The target is a lipocalin-like domain-containing protein from unclassified Gemmatimonadota.

Target sequence: MSEEQRQRMHQTMQLVFEAPPAVTIAETDSSVAVRSDTGAALVLYNDGRKVTQKVEGGGDIEIKGRWQGNDFVVERKVSGGGKVTEDYLRSQDGKQLYVIVKFEGGRGRSIEFRRVYDGAAAM

Starting nanobody, numbered sequentially along its chain: QLQLVESGGGLVQAGGSMRLSCAASGSIINYIMGWHRQAPGKQRELVAAIDGNLFLYDDSVKGRFTISRDNTKNTVYLQMNSLKVEDTAVYYCARIEFRGTDLAHYWGQGTQVTVSS

All structures and changes in binding described here are computed predictions, not measurements.

What does L56V/T101N do to the starting nanobody, our first baseline?

Result: The calculation disfavors it, and the baseline stays. The mutations shorten a CDR2 side chain and put an amide in CDR3. Neither design can be placed reliably on the target, so contacts offer no explanation.

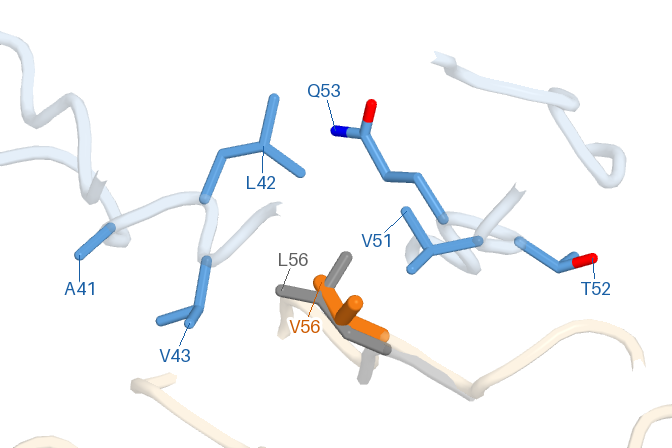
L56V near target A41–V43 and V51–Q53, with the old side chain gray, the new one orange and target residues blue. Dashes in these pictures mark polar contacts in a single prediction; the text follows the consensus of the predictions, so the two can differ.

How does D58E/D102R fare?

Result: It is strongly favored and becomes the baseline. A credible pose appears, with E58 of CDR2 against target Y45 and R102 of CDR3 grazing target A26–D29. Trading a negative charge for a positive one plausibly suits the target's acidic E27 and D29, though neither mutation can be credited separately.

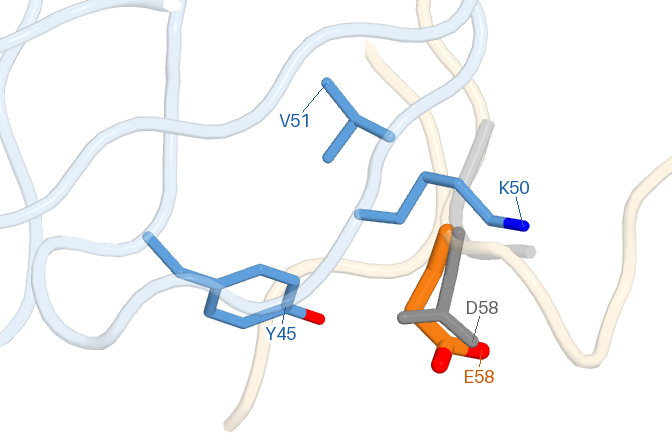
D58E beside target Y45, K50 and V51.

What happens with L56V alone on this baseline?

Result: The calculation favors it, and L56V is carried forward. Leucine touches target L42, V43 and Q53; valine instead meets target V51, while binder L54 gains contact with target L42. The shorter side chain may let CDR2 settle more closely. Its earlier loss comes with T101N and a different background, so context appears to matter.

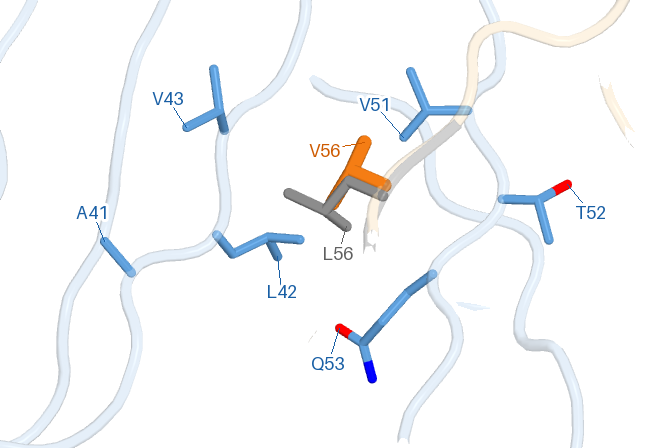
L56V among target A41–V43 and V51–Q53.

Where does D51Y/Y57K, within CDR2, leave us?

Result: It is strongly disfavored, so the baseline holds. Binder D51 lies against target A40 and hydrogen-bonds to the A41 backbone, while binder Y57 pairs backbones with target T52. The mutant has no dependable pose. Losing aspartate's small hydrogen-bonding group may contribute, but the mutations cannot be separated.

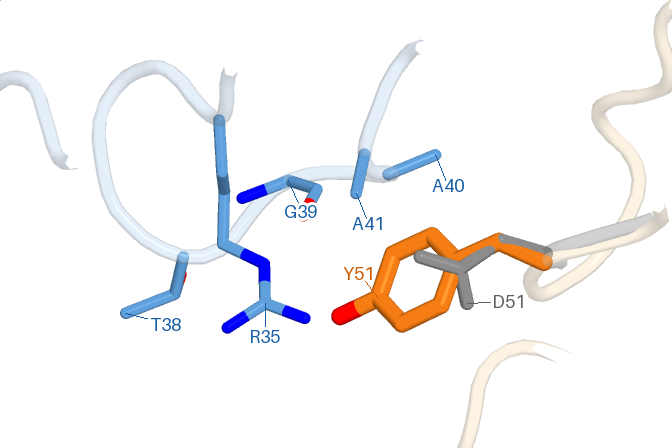
D51Y laid onto the baseline pose, near target R35 and T38–A41.

And E58W?

Result: The calculation disfavors it by a wide margin. Glutamate rests against target Y45, whereas with tryptophan the nanobody's placement becomes uncertain. An aromatic neighbor need not welcome another ring, and this spot may suit a slimmer, acidic side chain.

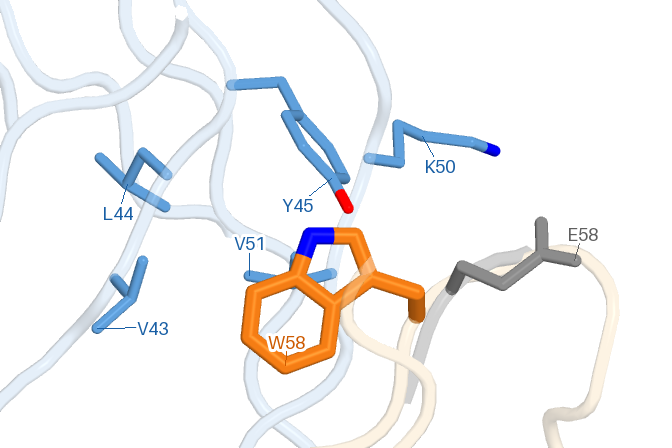
E58W with target V43–Y45, K50 and V51.

What follows from F55L/Y57K?

Result: This mutant is heavily disfavored. In the baseline, binder F55 and Y57 form backbone hydrogen bonds with K54 and T52 of a target strand, and F55 also leans on K54. No clear pose survives the mutations. Backbone bonds need no particular side chain, but the rings may help hold CDR2 in shape.

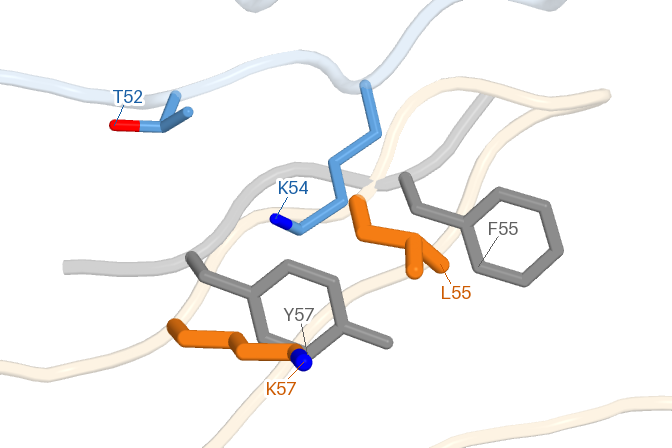
F55L/Y57K opposite target T52 and K54.

How about F55Q/L103V?

Result: It is strongly disfavored, leaving no trustworthy pose. Binder L103 in CDR3 normally nestles against target A26, E27, T28 and A33 and pairs backbones with E27. Valine may reach too little of that patch, or glutamine may replace the ring poorly beside target K54.

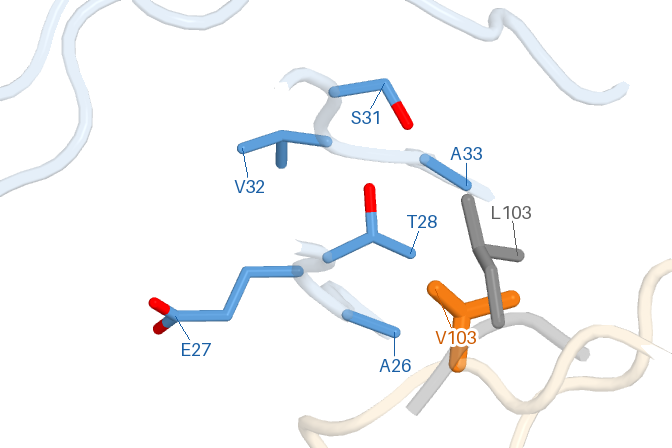
L103V near target A26–T28 and S31–A33.

What does L54W do in CDR2?

Result: The calculation sharply disfavors it. Leucine fits among target A40, L42 and Q53, while the tryptophan mutant cannot be positioned with confidence. Both residues are hydrophobic, which suggests that size or shape is the obstacle.

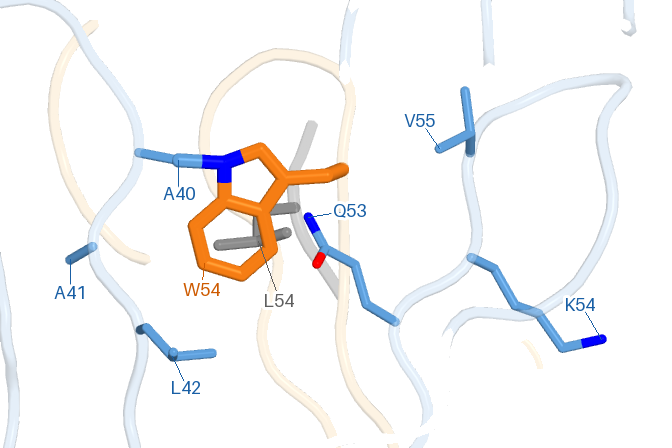
L54W with target A40–L42 and Q53–V55.

And next door, F55W?

Result: It is disfavored, though less severely. Tryptophan keeps the backbone bond and packing with target K54, and also reaches target V55 and E56. The contacts do not explain the loss, but they show that touching more surface need not improve predicted binding.

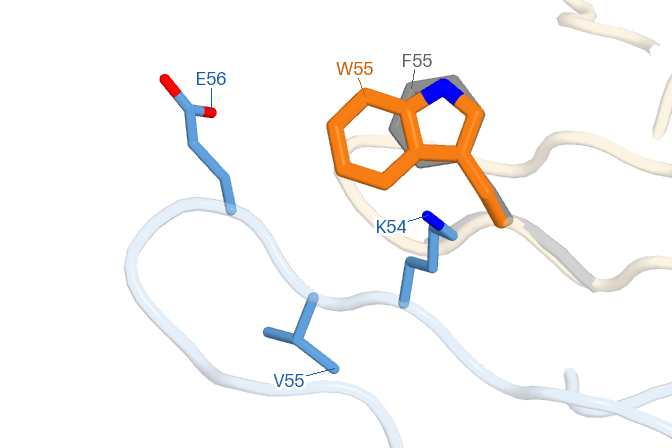
F55W alongside target K54, V55 and E56.

What should we expect from A49M?

Result: Methionine is strongly disfavored by the calculation. The alanine methyl, at the start of CDR2, sits against target V43, and the mutant lacks a reliable pose. There is probably little room for a longer side chain.

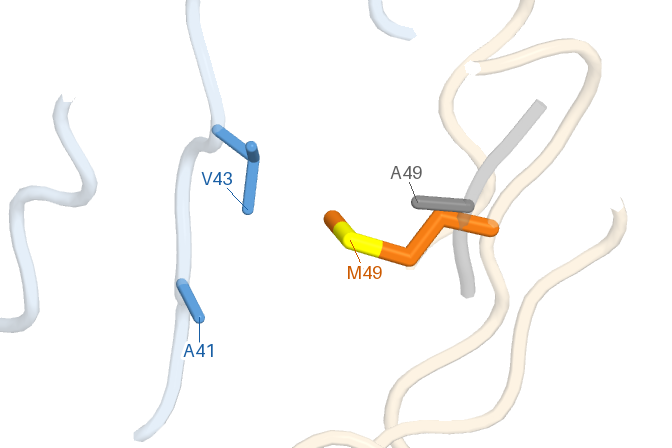
A49M facing target A41 and V43.

How does T101Y compare?

Result: The calculation is essentially indifferent, and the baseline keeps T101. Both residues bond to target E27 backbone to backbone, an interaction that does not directly involve the side chain. Elsewhere, binder K62 comes near the similarly charged target K50, with no evident net cost.

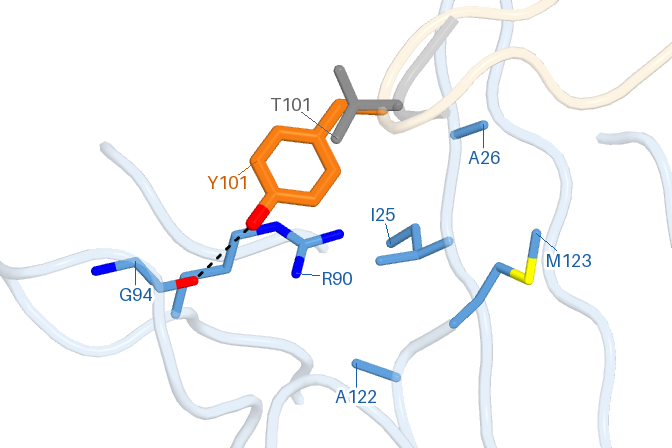
T101Y near target I25, A26, R90 and M123.

What comes of F55K/T101S?

Result: The pair is heavily disfavored, and its placement is unresolved. Serine could in principle keep the backbone bond to target E27. Lysine replaces the ring beside target K54 with a like charge, a plausible cost that this pair does not isolate.

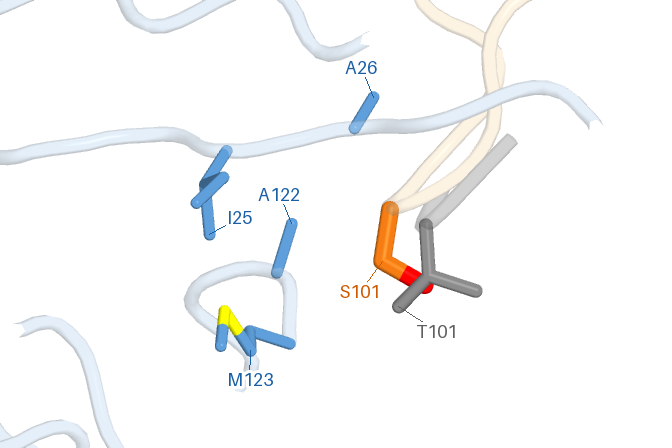
T101S laid onto the baseline pose, near target I25, A26, A122 and M123.

What about D51I/R102K?

Result: It is disfavored, and the pose changes. Binder D51's contacts with target A40 and A41 give way to I51 lightly brushing target S110–F113. Baseline R102 lies against target T28 and forms a salt bridge with D29, but K102 finds no steady partner. Keeping that positive charge is not enough to preserve the pose in this pair.

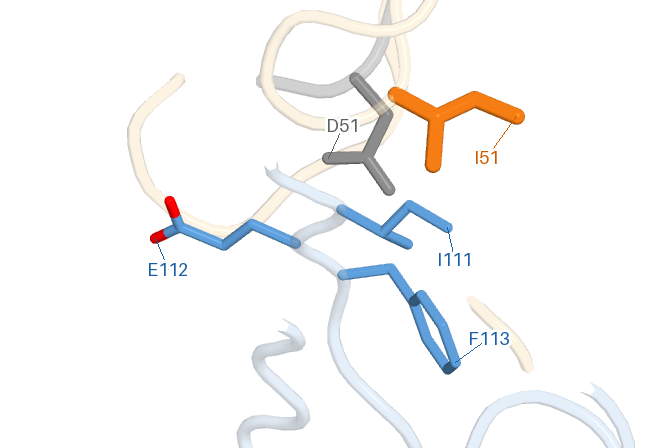
D51I near target I111–F113, with the baseline laid onto the mutant's pose.

How is A49E/E58R received?

Result: The calculation strongly disfavors it and finds no convincing pose. Glutamate brings bulk and charge to alanine's contact with target V43. Arginine reverses the charge beside target Y45, near the target's positive R49 and K50. Either could be responsible.

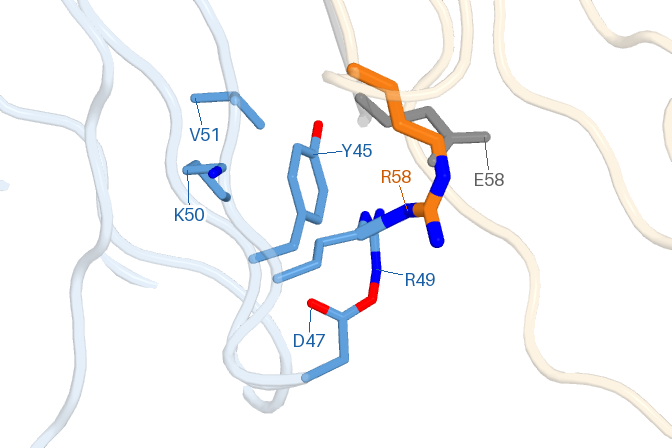
E58R with target Y45, D47, R49 and K50.

What if we make F55D/R102N?

Result: It is disfavored by a large margin, with no dependable pose. The binder gives up both the ring against target K54 and the charge that pairs with target D29. An acid near that lysine apparently does not compensate.

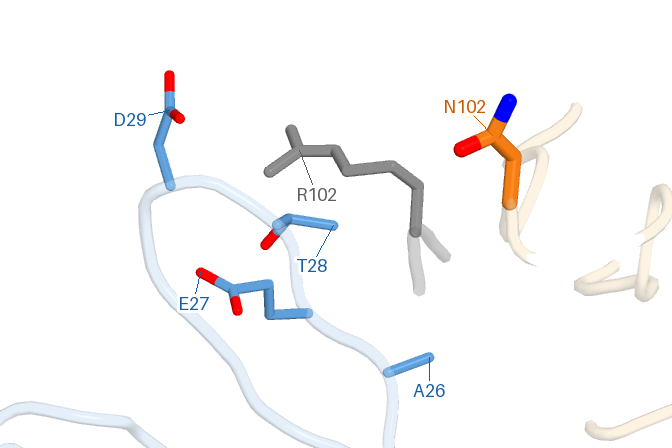
R102N laid onto the baseline pose, beside target A26–D29.

And F55I/R102F, at the same positions?

Result: This too is strongly disfavored and cannot be placed reliably. Isoleucine is hydrophobic but offers target K54 no flat ring, and phenylalanine cannot form a salt bridge with target D29. Each mutation's share is unknown.

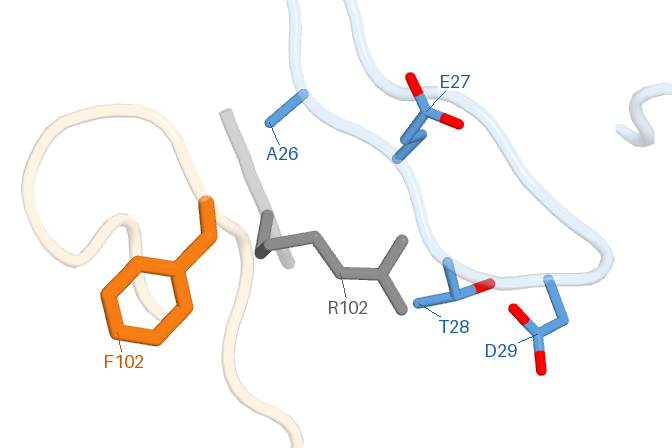
R102F laid onto the baseline pose, beside target A26–D29.

What does A49V/T101I bring?

Result: The calculation heavily disfavors it, and the contacts with target V43 and E27 can no longer be traced. Since binder position 101 tolerates tyrosine and position 49 rejects methionine, crowding by valine is the likelier cause, though isoleucine may contribute.

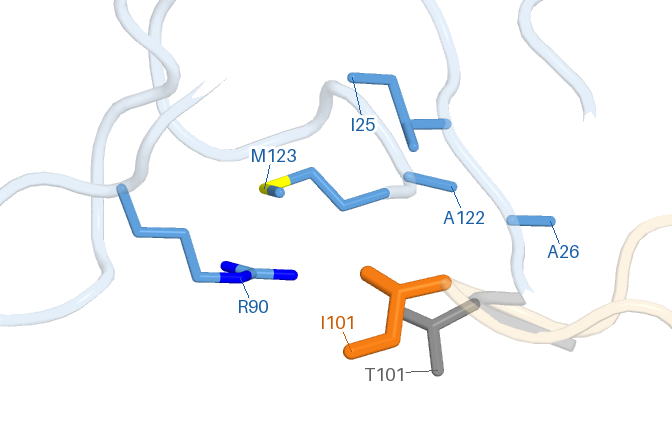
T101I near target I25, A26, R90 and M123.

How does F98W behave in CDR3?

Result: Tryptophan is sharply disfavored. Phenylalanine sits amid target T24, I25, A26, A33, R35 and A41, while the mutant has no well-defined pose. The larger ring system may not fit this patch.

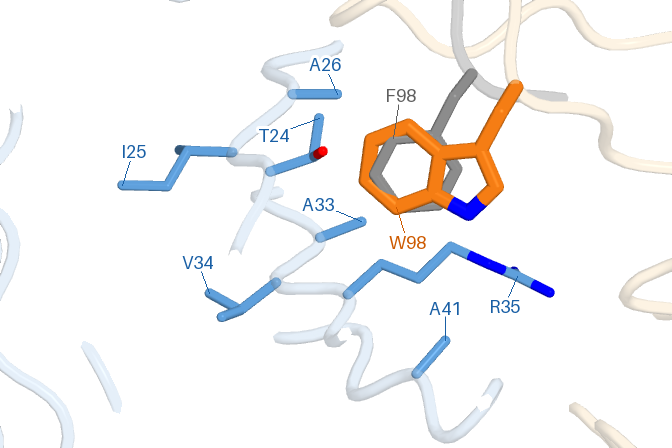
F98W among target T24–A26, A33–R35 and A41.

What is the effect of D51G?

Result: It is strongly disfavored, and the pose becomes uncertain. Glycine removes the side chain that meets target A40 and the A41 backbone, and may also loosen CDR2. Together with the tyrosine and isoleucine mutants, this suggests that aspartate's hydrogen bond matters.

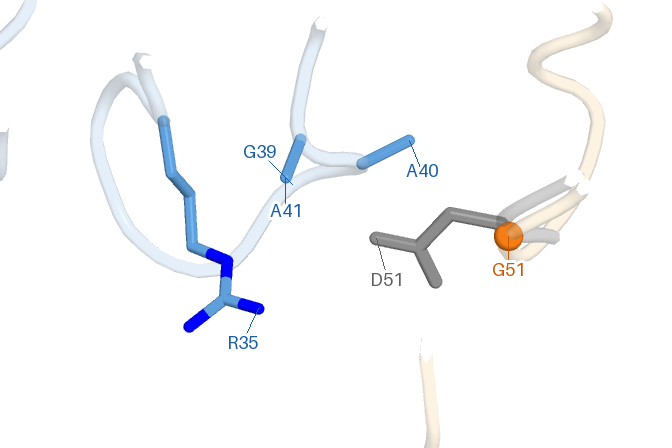
D51G laid onto the baseline pose, near target R35 and G39–A41.

The best design overall is L56V/D58E/D102R, strongly favored over the start, with an interface predicted at moderate confidence.

Its sequence: QLQLVESGGGLVQAGGSMRLSCAASGSIINYIMGWHRQAPGKQRELVAAIDGNLFVYEDSVKGRFTISRDNTKNTVYLQMNSLKVEDTAVYYCARIEFRGTRLAHYWGQGTQVTVSS

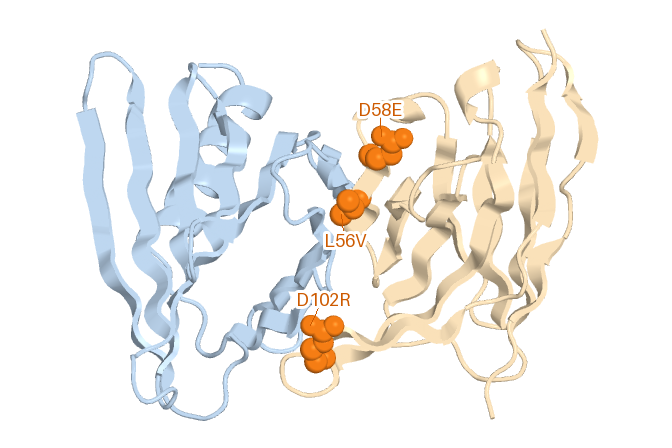
The final complex, target pale blue and binder pale orange, with the L56V/D58E/D102R side chains as orange spheres.

So what does this target want from a binder? The predictions favor backbone pairing at two places: CDR2 F55 and Y57 with target K54 and T52, and CDR3 T101 and L103 with target E27. Around these, they favor closely sized hydrophobic side chains: alanine at binder position 49, leucine at 54, valine at 56 and phenylalanine at 55 and 98. Binder D51 supplies a hydrogen bond to the target backbone.

The favored design also sets binder E58 against target Y45 and matches charges, with binder R102, E45 and D59 meeting target D29, R49 and K50, respectively. Support for the Y57, R102 and L103 side chains comes only from paired mutations, and framework E45 and D59 are untested.

The predictions argue against adding bulk at binder positions 49, 54, 58 and 98, replacing D51 or F55, or giving up the positive charge at 102. Position 101 accepts tyrosine, but with no predicted gain.